# Designing a minibinder against a type III secretion system chaperone

The target is a type III secretion system chaperone from an unclassified member of the Verrucomicrobiota.

Target sequence: MPVPYLSLLESLRSSCNLPAFPDPLPSTQFHLKLESGVIVTIDFHPETNLVELFAQLGTYDAKDELDVLRKIAQANFLWAATAGGTLSARLDINTVYLAYQTPISSFNENQENEFFHLVEKFSMIAGQWQAILK

Starting binder sequence: MTKEFFFELLEEAIERAKKRGIDINEAVLVLLDTLIEIAPNVKDIAKEVKKFIESGKKSEEELRKFIKELKEKELKN

This is the structural model for those sequences.
């Protein structure tokens, strides 16, 4: 587990007032349930040095598929309505997701609060979409 | 979403459009159309910005000034 990633997680834990993490940590993947009820999955990919945020947003009825996919396509334009994230769907199970990946180098030692703000913004977008899906 | 976050999204849309040579009016309209559908608590503010843009194409300066004044008004309340 890289020290830079551990530092980001500790900063997030502290900012969210969460209990201490296990020592040693069992994996790089963490699931956080925020006060909004949104579950955000956080992971680190050492092969690419990317930090990942991921959330399952909900499902849609087959009759609404075109409408949902059009909204997703519009929301992804310039990442403007996703706060830098990407909306996607598994068409085989009519399920929508939000994902965000960025190099861990995006978070220097003086920018650990930026990770918390990223998680917060990601969660706000995820919550908006969860409210309109099943 | 918070009103502060809404205004951050607007400013980011302008910057991202500029970087790619995309018309800032069109980029902001796409964002607003999305937010009107998914974010009811900022729907009225989003519609106000949309009406401003629809009254005629705005320069970056005009759009940023309108957004700044609207933000000051909305965050005071």
């Amino acid at each position: 587990m890289p020290v830079p990633y551990l530092s980001l997680l500790e900063s997030l834990r502290s900012s969210c007032n969460l209990p201490a993490f296990p020592d040693p940590l069992p994996s790089t993947q963490f699931h956080l349930k925020l006060e909004s009820g949104v579950i955000v999955t956080i992971d680190f990919h050492p092969e690419t040095n990317l930090v990942e945020l991921f959330a399952q947003l909900g499902t849609y009825d087959a009759k609404d598929e075109l409408d949902v996919l059009r909204k997703i396509a519009q929301a992804n334009f310039l990442w403007a309505a996703t706060a830098g994230g990407t909306l996607s769907a598994r068409l085989d199970i009519n399920t929508v997701y939000l994902a965000y990946q960025t190099p861990i180098s995006s978070f220097n030692e003086n920018q650990e609060n930026e990770f918390f703000h990223l998680v917060e913004k990601f969660s706000m977008i995820a919550g908006q979409w969860q409210a309109i899906l099943k | 979403m918070t009103k502060e976050f809404f205004f951050e999204l607007l400013e980011e849309a302008i910057e991202r459009a500029k970087k790619r040579g995309i018309d800032i009016n069109e980029a902001v309209l796409v964002l607003l159309d999305t937010l009107i559908e998914i974010a009811p608590n900022v729907k009225d503010i989003a519609k106000e910005v949309k009406k401003f843009i629809e009254s005629g194409k705005k320069s970056e300066e005009e759009l940023r000034k309108f957004i700044k004044e609207l933000k000051e008004k909305e965050l005071k309340n």

The structures here are computed models, and every verdict on binding is a prediction drawn from how the modelled interface scores, not a measurement.

## 1. T2K, F5R, V30T, T34Y

The first variant makes four edits to the starting design: T2K in the N-terminal loop, F5R in helix 1, and V30T and T34Y in helix 2. It is predicted to weaken binding sharply, so the starting design remains the incumbent. There, F5 rests against target A83, K121, M124 and I125, V30 covers Q74 and F77, and T34 hydrogen-bonds to Q74 beside A75 and A81. T2 only grazes M124. With the edits in place, the model finds no placement it trusts for any of the four. One likely contributor is F5R, which puts a charge where an apolar ring met M124 and I125.

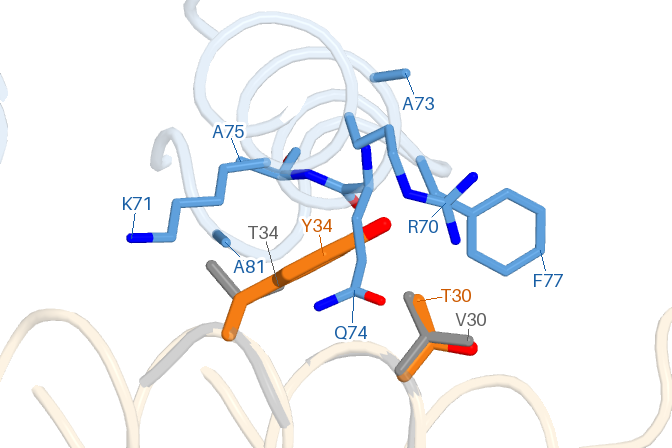
Close-up of T34Y and V30T, laid onto the earlier design's pose, with old side chains gray, new ones orange and target residues blue, including Q74, A75, F77 and A81. In every panel, a dashed line is a polar contact in that particular model; a bond that most other predictions lack is treated as absent in the text.

## 2. F5W, I22V, L31K, A39H

This variant combines F5W in helix 1, I22V in the loop after it, L31K in helix 2 and A39H in the loop beyond. The modelled interaction becomes far weaker, and the incumbent stands. Before the change, F5 makes the apolar contacts described above, I22 sits on target F77 and L78, L31 lies against A80 and A81, and A39 just brushes Q128. Afterwards none of the four new side chains has a dependable position. L31K may matter most, since it sets a charge beside two small apolar alanines, but the edits are not separated here.

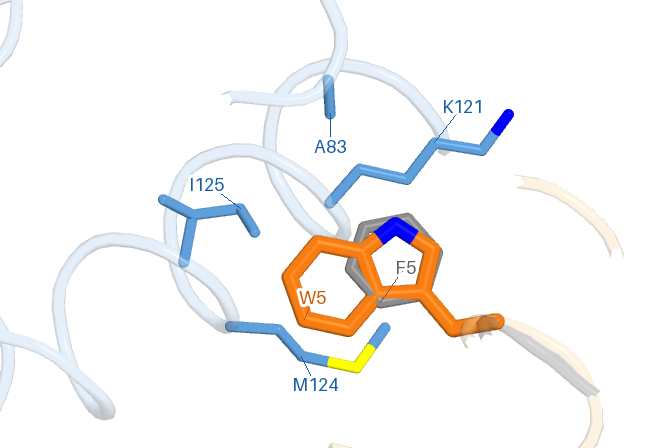
Close-up of F5W, laid onto the earlier design's pose, with target A83, K121, M124 and I125.

## 3. F5L, K47E

Here F5L alters helix 1 and K47E alters helix 3. The variant is predicted to strengthen binding, and it becomes the new incumbent, carrying both edits forward. L5 still touches target K121 and M124 but gives up A83 and I125, which F5 had reached. Position 47 has no steady contact with the target before or after, and R16 loses its contact with W79. The contacts therefore shrink while the prediction improves, so they do not explain the gain, and nothing here divides the credit between the two edits.

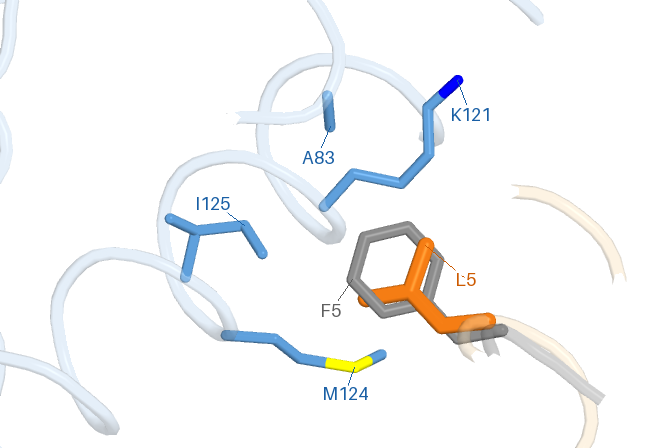
Close-up of F5L with target A83, K121, M124 and I125.

## 4. M1L, E12D, R20H, L31K

Four edits go in together: M1L in the N-terminal loop, E12D and R20H in helix 1, and L31K in helix 2. Predicted binding drops steeply, and the incumbent is unchanged. In it, M1 sits on target Q128, L31 lies against A80 and A81, R20 skims L78 and W79, and E12 has no steady partner. The variant leaves all four positions without a reliable modelled placement. L31K also appeared in the second variant, with a similar result. A charge on the alanine surface may be unwelcome, though both times it had company.

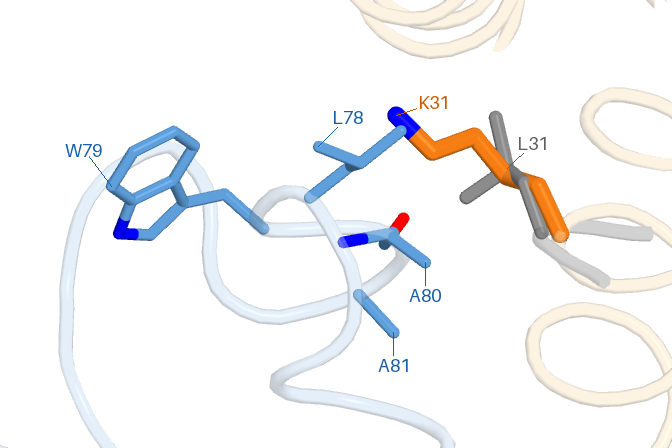
Close-up of L31K with target L78, W79, A80 and A81.

## 5. T2S, R16H, R20L, T34V

This set has T2S in the N-terminal loop, R16H and R20L in helix 1, and T34V in helix 2. The variant is predicted to bind less well than the incumbent, which is kept. S2 holds the contact with target M124. R16 hydrogen-bonds to the backbone of L78 and W79, whereas H16 keeps only the L78 bond. L20 brushes L78 alone, where R20 also reached W79. V34 still covers A75 and A81 and now touches Q74, but valine has no polar group in its side chain, so the hydrogen bond to Q74 is gone. Fewer polar links may account for part of the loss.

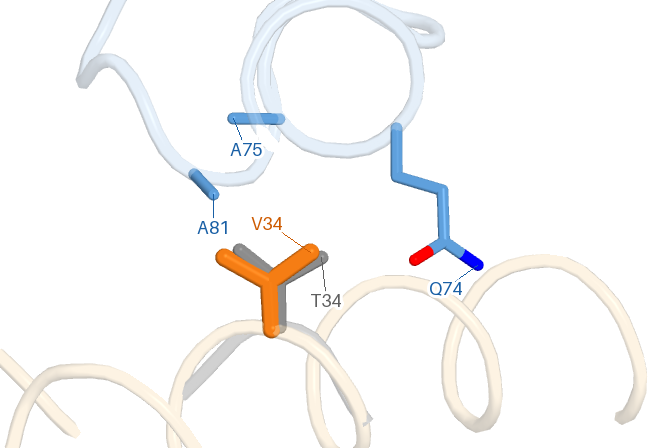
Close-up of T34V with target Q74, A75 and A81.

## 6. E37Y

A single edit, E37Y, changes the far end of helix 2. On this background it is predicted to weaken binding, and the incumbent holds. E37 merely grazes target K71, while Y37 settles against K71, W129 and I132. Elsewhere, E12 gains a salt bridge with K121 and R16 regains W79, but L9 loses A83. On balance the contacts grow, so they do not explain the poorer prediction.

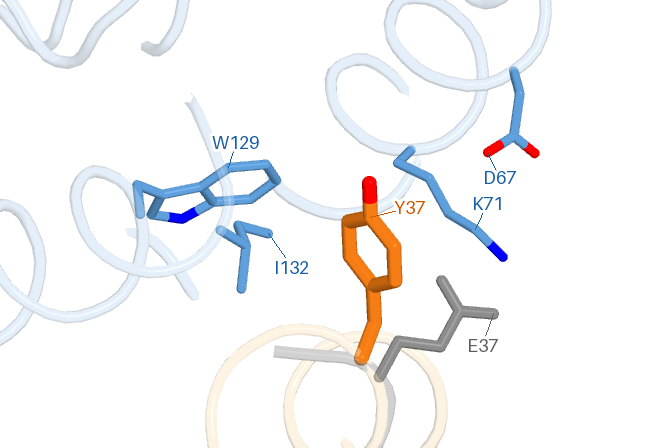
Close-up of E37Y with target D67, K71, W129 and I132.

## 7. M1L, E8D, A27M, V30A

The edits are M1L in the N-terminal loop, E8D in helix 1, and A27M and V30A in helix 2. The modelled interaction weakens greatly, leaving the incumbent in place. L1 stays on target Q128 and adds a hydrogen bond from its own backbone. M27 now covers L78 and A80, where A27 only skimmed F77 and L78. Against that, D8 loses the salt bridge E8 made with K121, though E12 forms one instead, and A30 keeps F77 but not Q74. Contacts from T2 to M124, R16 to L78 and I22 to F77 also vanish. Aspartate is shorter than glutamate, which may be why D8 no longer pairs with K121.

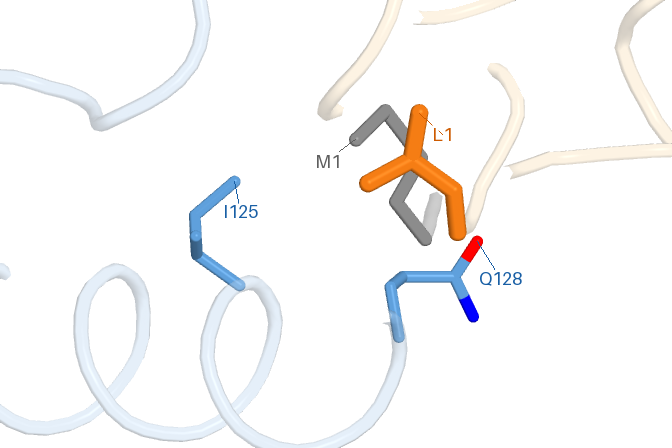
Close-up of M1L with target I125 and Q128.

## 8. L31T

One edit, L31T, falls in the middle of helix 2. It is predicted to strengthen binding, and the variant takes over as incumbent with T31 carried forward. T31 rests on target A80 and A81 just as L31 did, and nearby L35 gains a contact with A81. Threonine is small and uncharged, so it probably suits the alanine surface in a way that lysine, tried here twice among other edits, may not. Because this edit stands alone, the improvement belongs to it.

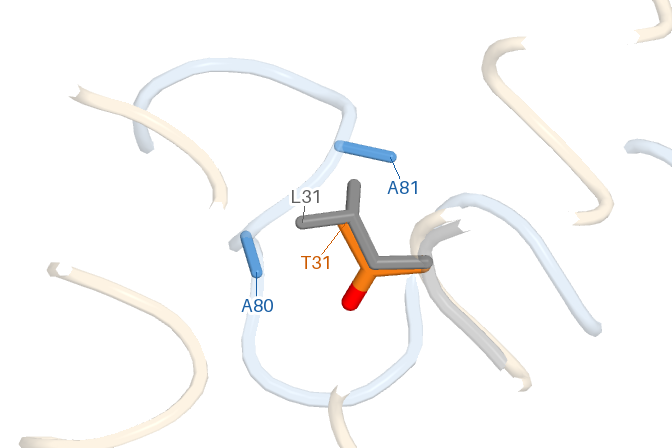
Close-up of L31T with target A80 and A81.

## 9. R20F, E37Y, N41Y, S59T

This variant joins R20F in helix 1, E37Y in helix 2, and two loop edits, N41Y and S59T. The modelled interaction gets stronger, so all four edits pass into the new incumbent. F20 sits squarely on target L78, which R20 only brushed. Y37 exchanges a salt bridge with K71 for contact with K71, W129 and I132, and L9 picks up A81. Positions 41 and 59 have no steady contact either way. An apolar ring on L78 may help, but the four edits cannot be told apart. E37Y made the same contacts when it lost on its own, before T31 was present, so its value seems to depend on the surroundings.

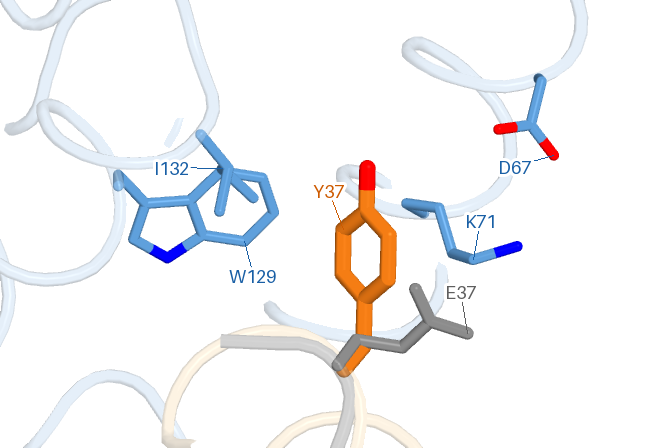
Close-up of E37Y with target D67, K71, W129 and I132.

## 10. L35H

L35H is a single edit in helix 2. It is predicted to weaken binding, and the incumbent remains. Both L35 and H35 touch target A81, but T31 loses its own contact with that residue. Histidine is more polar than leucine, so it is probably a poorer match for an alanine.

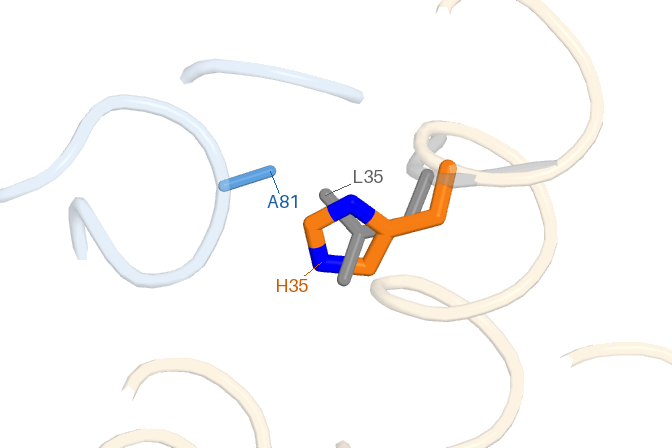
Close-up of L35H with target A81.

## 11. D33E

The lone edit D33E also lies in helix 2. Predicted binding is essentially unchanged, and the incumbent is retained. Both D33 and E33 do no more than graze target Q74. The swap keeps the negative charge at a position with little contact, which plausibly explains the flat result.

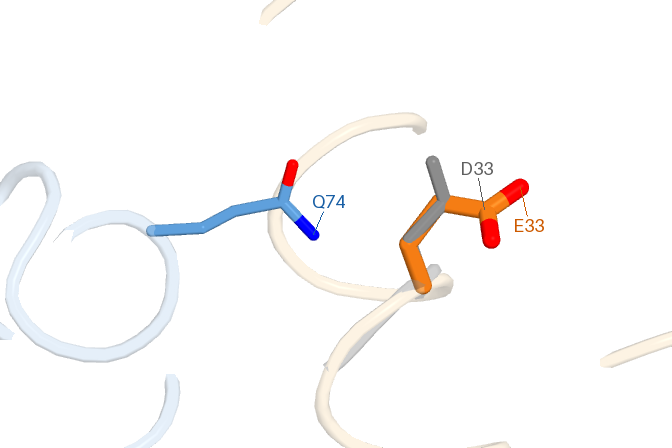
Close-up of D33E with target Q74.

## 12. L5K, I38R

Two edits pair L5K in helix 1 with I38R near the end of helix 2. The variant is predicted to bind much more weakly, so the incumbent carries on. L5 rests on target K121 and M124, and I38 on Q128 and W129. Neither K5 nor R38 gets a position the model can vouch for. Both edits replace an apolar side chain with a charged one, a likely cost beside M124 and W129.

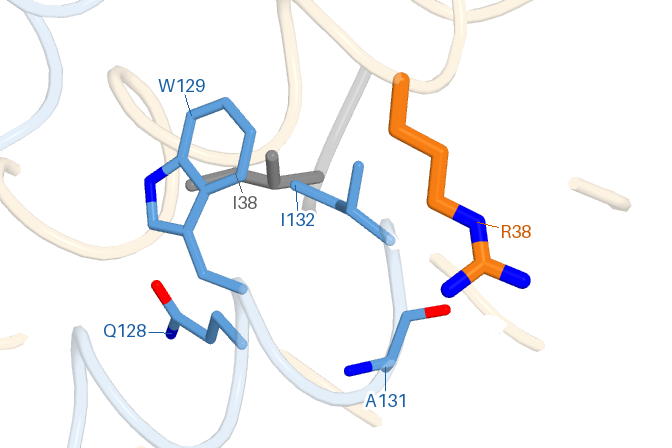
Close-up of I38R with target Q128, W129, A131 and I132.

## 13. L5Q, A17L, F20Q, V30I

L5Q, A17L and F20Q change helix 1, while V30I changes helix 2. Together they make the modelled interaction far weaker, and the incumbent survives. Q5 keeps target M124 but loses K121, Q20 stays on L78, and I30 keeps F77 but drops Q74. L17 goes from skimming L78 to covering F77, L78 and A80. M1, E12 and A13 gain contacts with M124, K121 and A80 respectively, whereas T2 loses M124, L9 loses A81 and R16 loses its hydrogen bond to the L78 backbone. Swapping two apolar side chains for polar glutamines may be part of the problem.

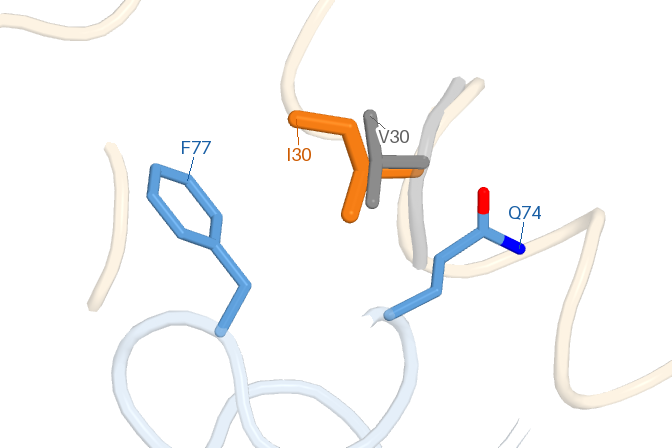
Close-up of V30I with target Q74 and F77.

## 14. L5E, I38N

This pair places L5E in helix 1 and I38N in helix 2. Predicted binding again falls a long way, and the incumbent is untouched. The contacts at stake are L5 on target K121 and M124, and I38 on Q128 and W129. The model cannot place E5 or N38 with confidence. E5 is opposite in charge to K121, yet that does not rescue the pair; losing two apolar side chains probably costs more.

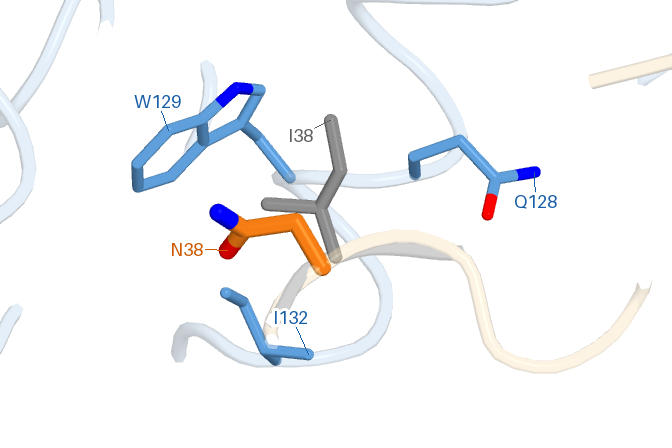
Close-up of I38N, laid onto the earlier design's pose, with target Q128, W129 and I132.

## 15. L5M, A27F, Y37D, I38L

The four edits are L5M in helix 1 and A27F, Y37D and I38L in helix 2. This variant is predicted to weaken binding severely, and the incumbent stays. M5 holds target K121 and M124 and adds I125, F27 covers F77, L78 and A80, and L38 matches I38 on Q128 and W129. E8, E12 and F20 gain contacts with H117, K121 and W79. D37, however, only brushes K71, having given up W129 and I132, and L9, V30 and T31 lose contacts with A81, F77 and A81. The short, charged aspartate is a plausible weak point, since it cannot replace tyrosine's aromatic surface.

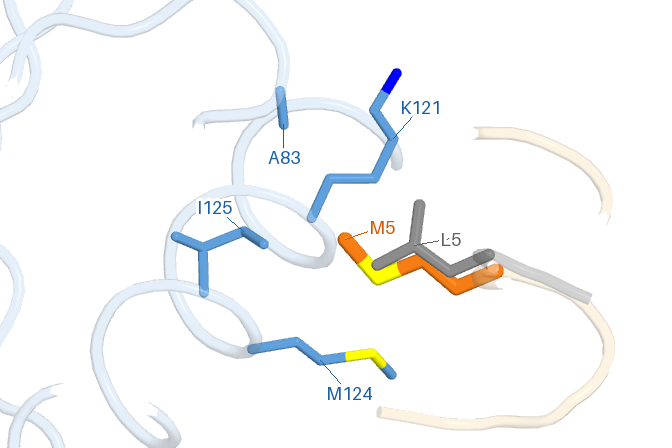
Close-up of L5M with target A83, K121, M124 and I125.

## 16. R16V

R16V is a single edit in helix 1. The modelled interaction gets weaker, and the incumbent is kept. V16 still leans on target L78 but loses the hydrogen bond R16 made to that residue's backbone. F20 gains W79 and I38 gains I132, while L9 and L35 both lose A81. Valine's side chain cannot hydrogen-bond, and that loss probably matters.

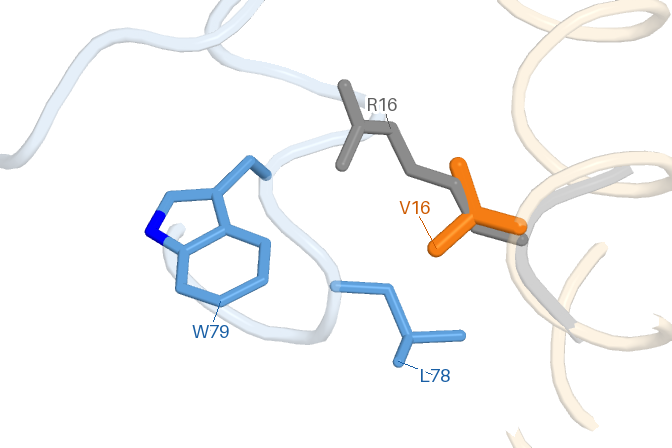
Close-up of R16V with target L78 and W79.

## 17. R16W, A17V, I38H, P40L

R16W and A17V sit in helix 1, I38H in helix 2 and P40L in the following loop. Predicted binding declines markedly, and the incumbent is preserved. It has R16 bonded to the backbone of target L78, A17 grazing L78, I38 on Q128 and W129, and P40 skimming Q128. None of the replacements finds a trustworthy position. I38H may contribute by putting a more polar side chain against W129, though the set does not isolate it.

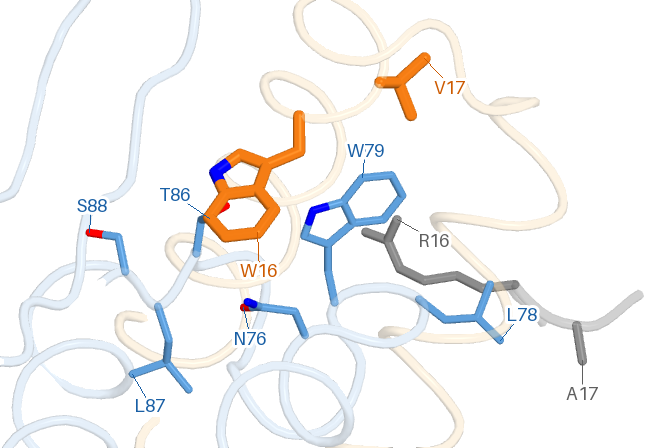
Close-up of R16W and A17V, laid onto the earlier design's pose, with target N76, L78, W79, T86, L87 and S88.

## 18. I38Y

The edit I38Y stands alone near the end of helix 2. It is predicted to weaken binding, and the incumbent is not replaced. Y38 keeps target Q128 and W129, adds I125, and hydrogen-bonds to the backbone of A81. T34 also gains a hydrogen bond to Q74, while L35 loses A81. With more gained than lost, the contacts do not account for the result.

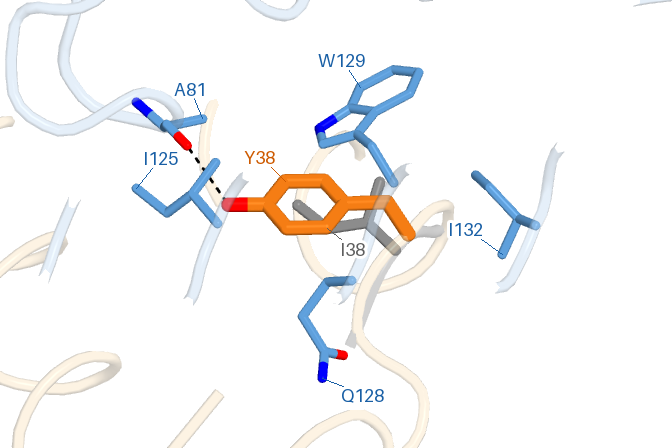
Close-up of I38Y with target A81, I125, Q128, W129 and I132.

The best design overall is therefore the variant from section 9, which carries F5L, K47E, L31T, R20F, E37Y, N41Y and S59T. It is predicted to bind far more strongly than the starting design.

Final binder sequence: MTKELFFELLEEAIERAKKFGIDINEAVLVTLDTLIYIAPYVKDIAEEVKKFIESGKKTEEELRKFIKELKEKELKN

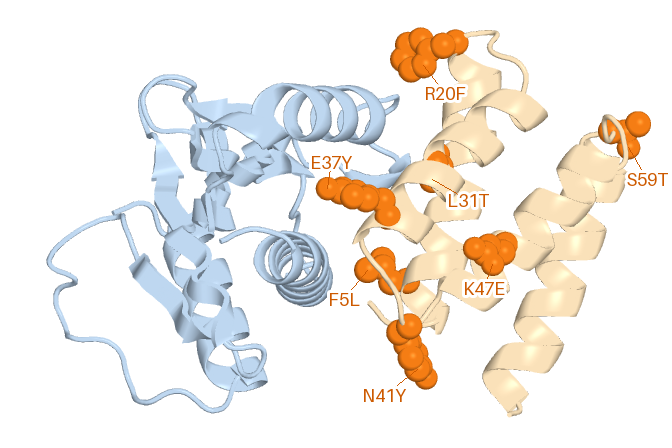
The whole final complex, with the target pale blue, the binder pale orange and the side chains that differ from the start shown as orange spheres.

## What this target wants from a binder

The predictions favor an apolar side chain at binder position 5, against target K121 and M124. Leucine is the best found, although every test there came with other edits. Nearby, E8 offers a negative charge to K121 and is worth keeping.

On helix 1, R16 is best left as arginine: valine alone weakens the prediction, and histidine and tryptophan fare no better in mixed sets. Phenylalanine at position 20 suits L78 in the best design, but its own share is unknown.

On helix 2, the surface formed by A80 and A81 favors a small, uncharged threonine at position 31, the clearest single gain, and lysine there looks risky. L35 is preferred over histidine, and I38 over tyrosine. Arginine, asparagine, histidine and leucine at 38 appear only in weaker combinations. V30 and T34 also look best unchanged, with the same caution. Tyrosine at 37 can cover K71, W129 and I132, but it pays off only in the later background. Position 33 tolerates aspartate or glutamate.

What to avoid, on these predictions, is polar or charged side chains at positions 5 and 38, and judging an edit by contacts alone: several variants gain contacts and are still predicted to bind less well.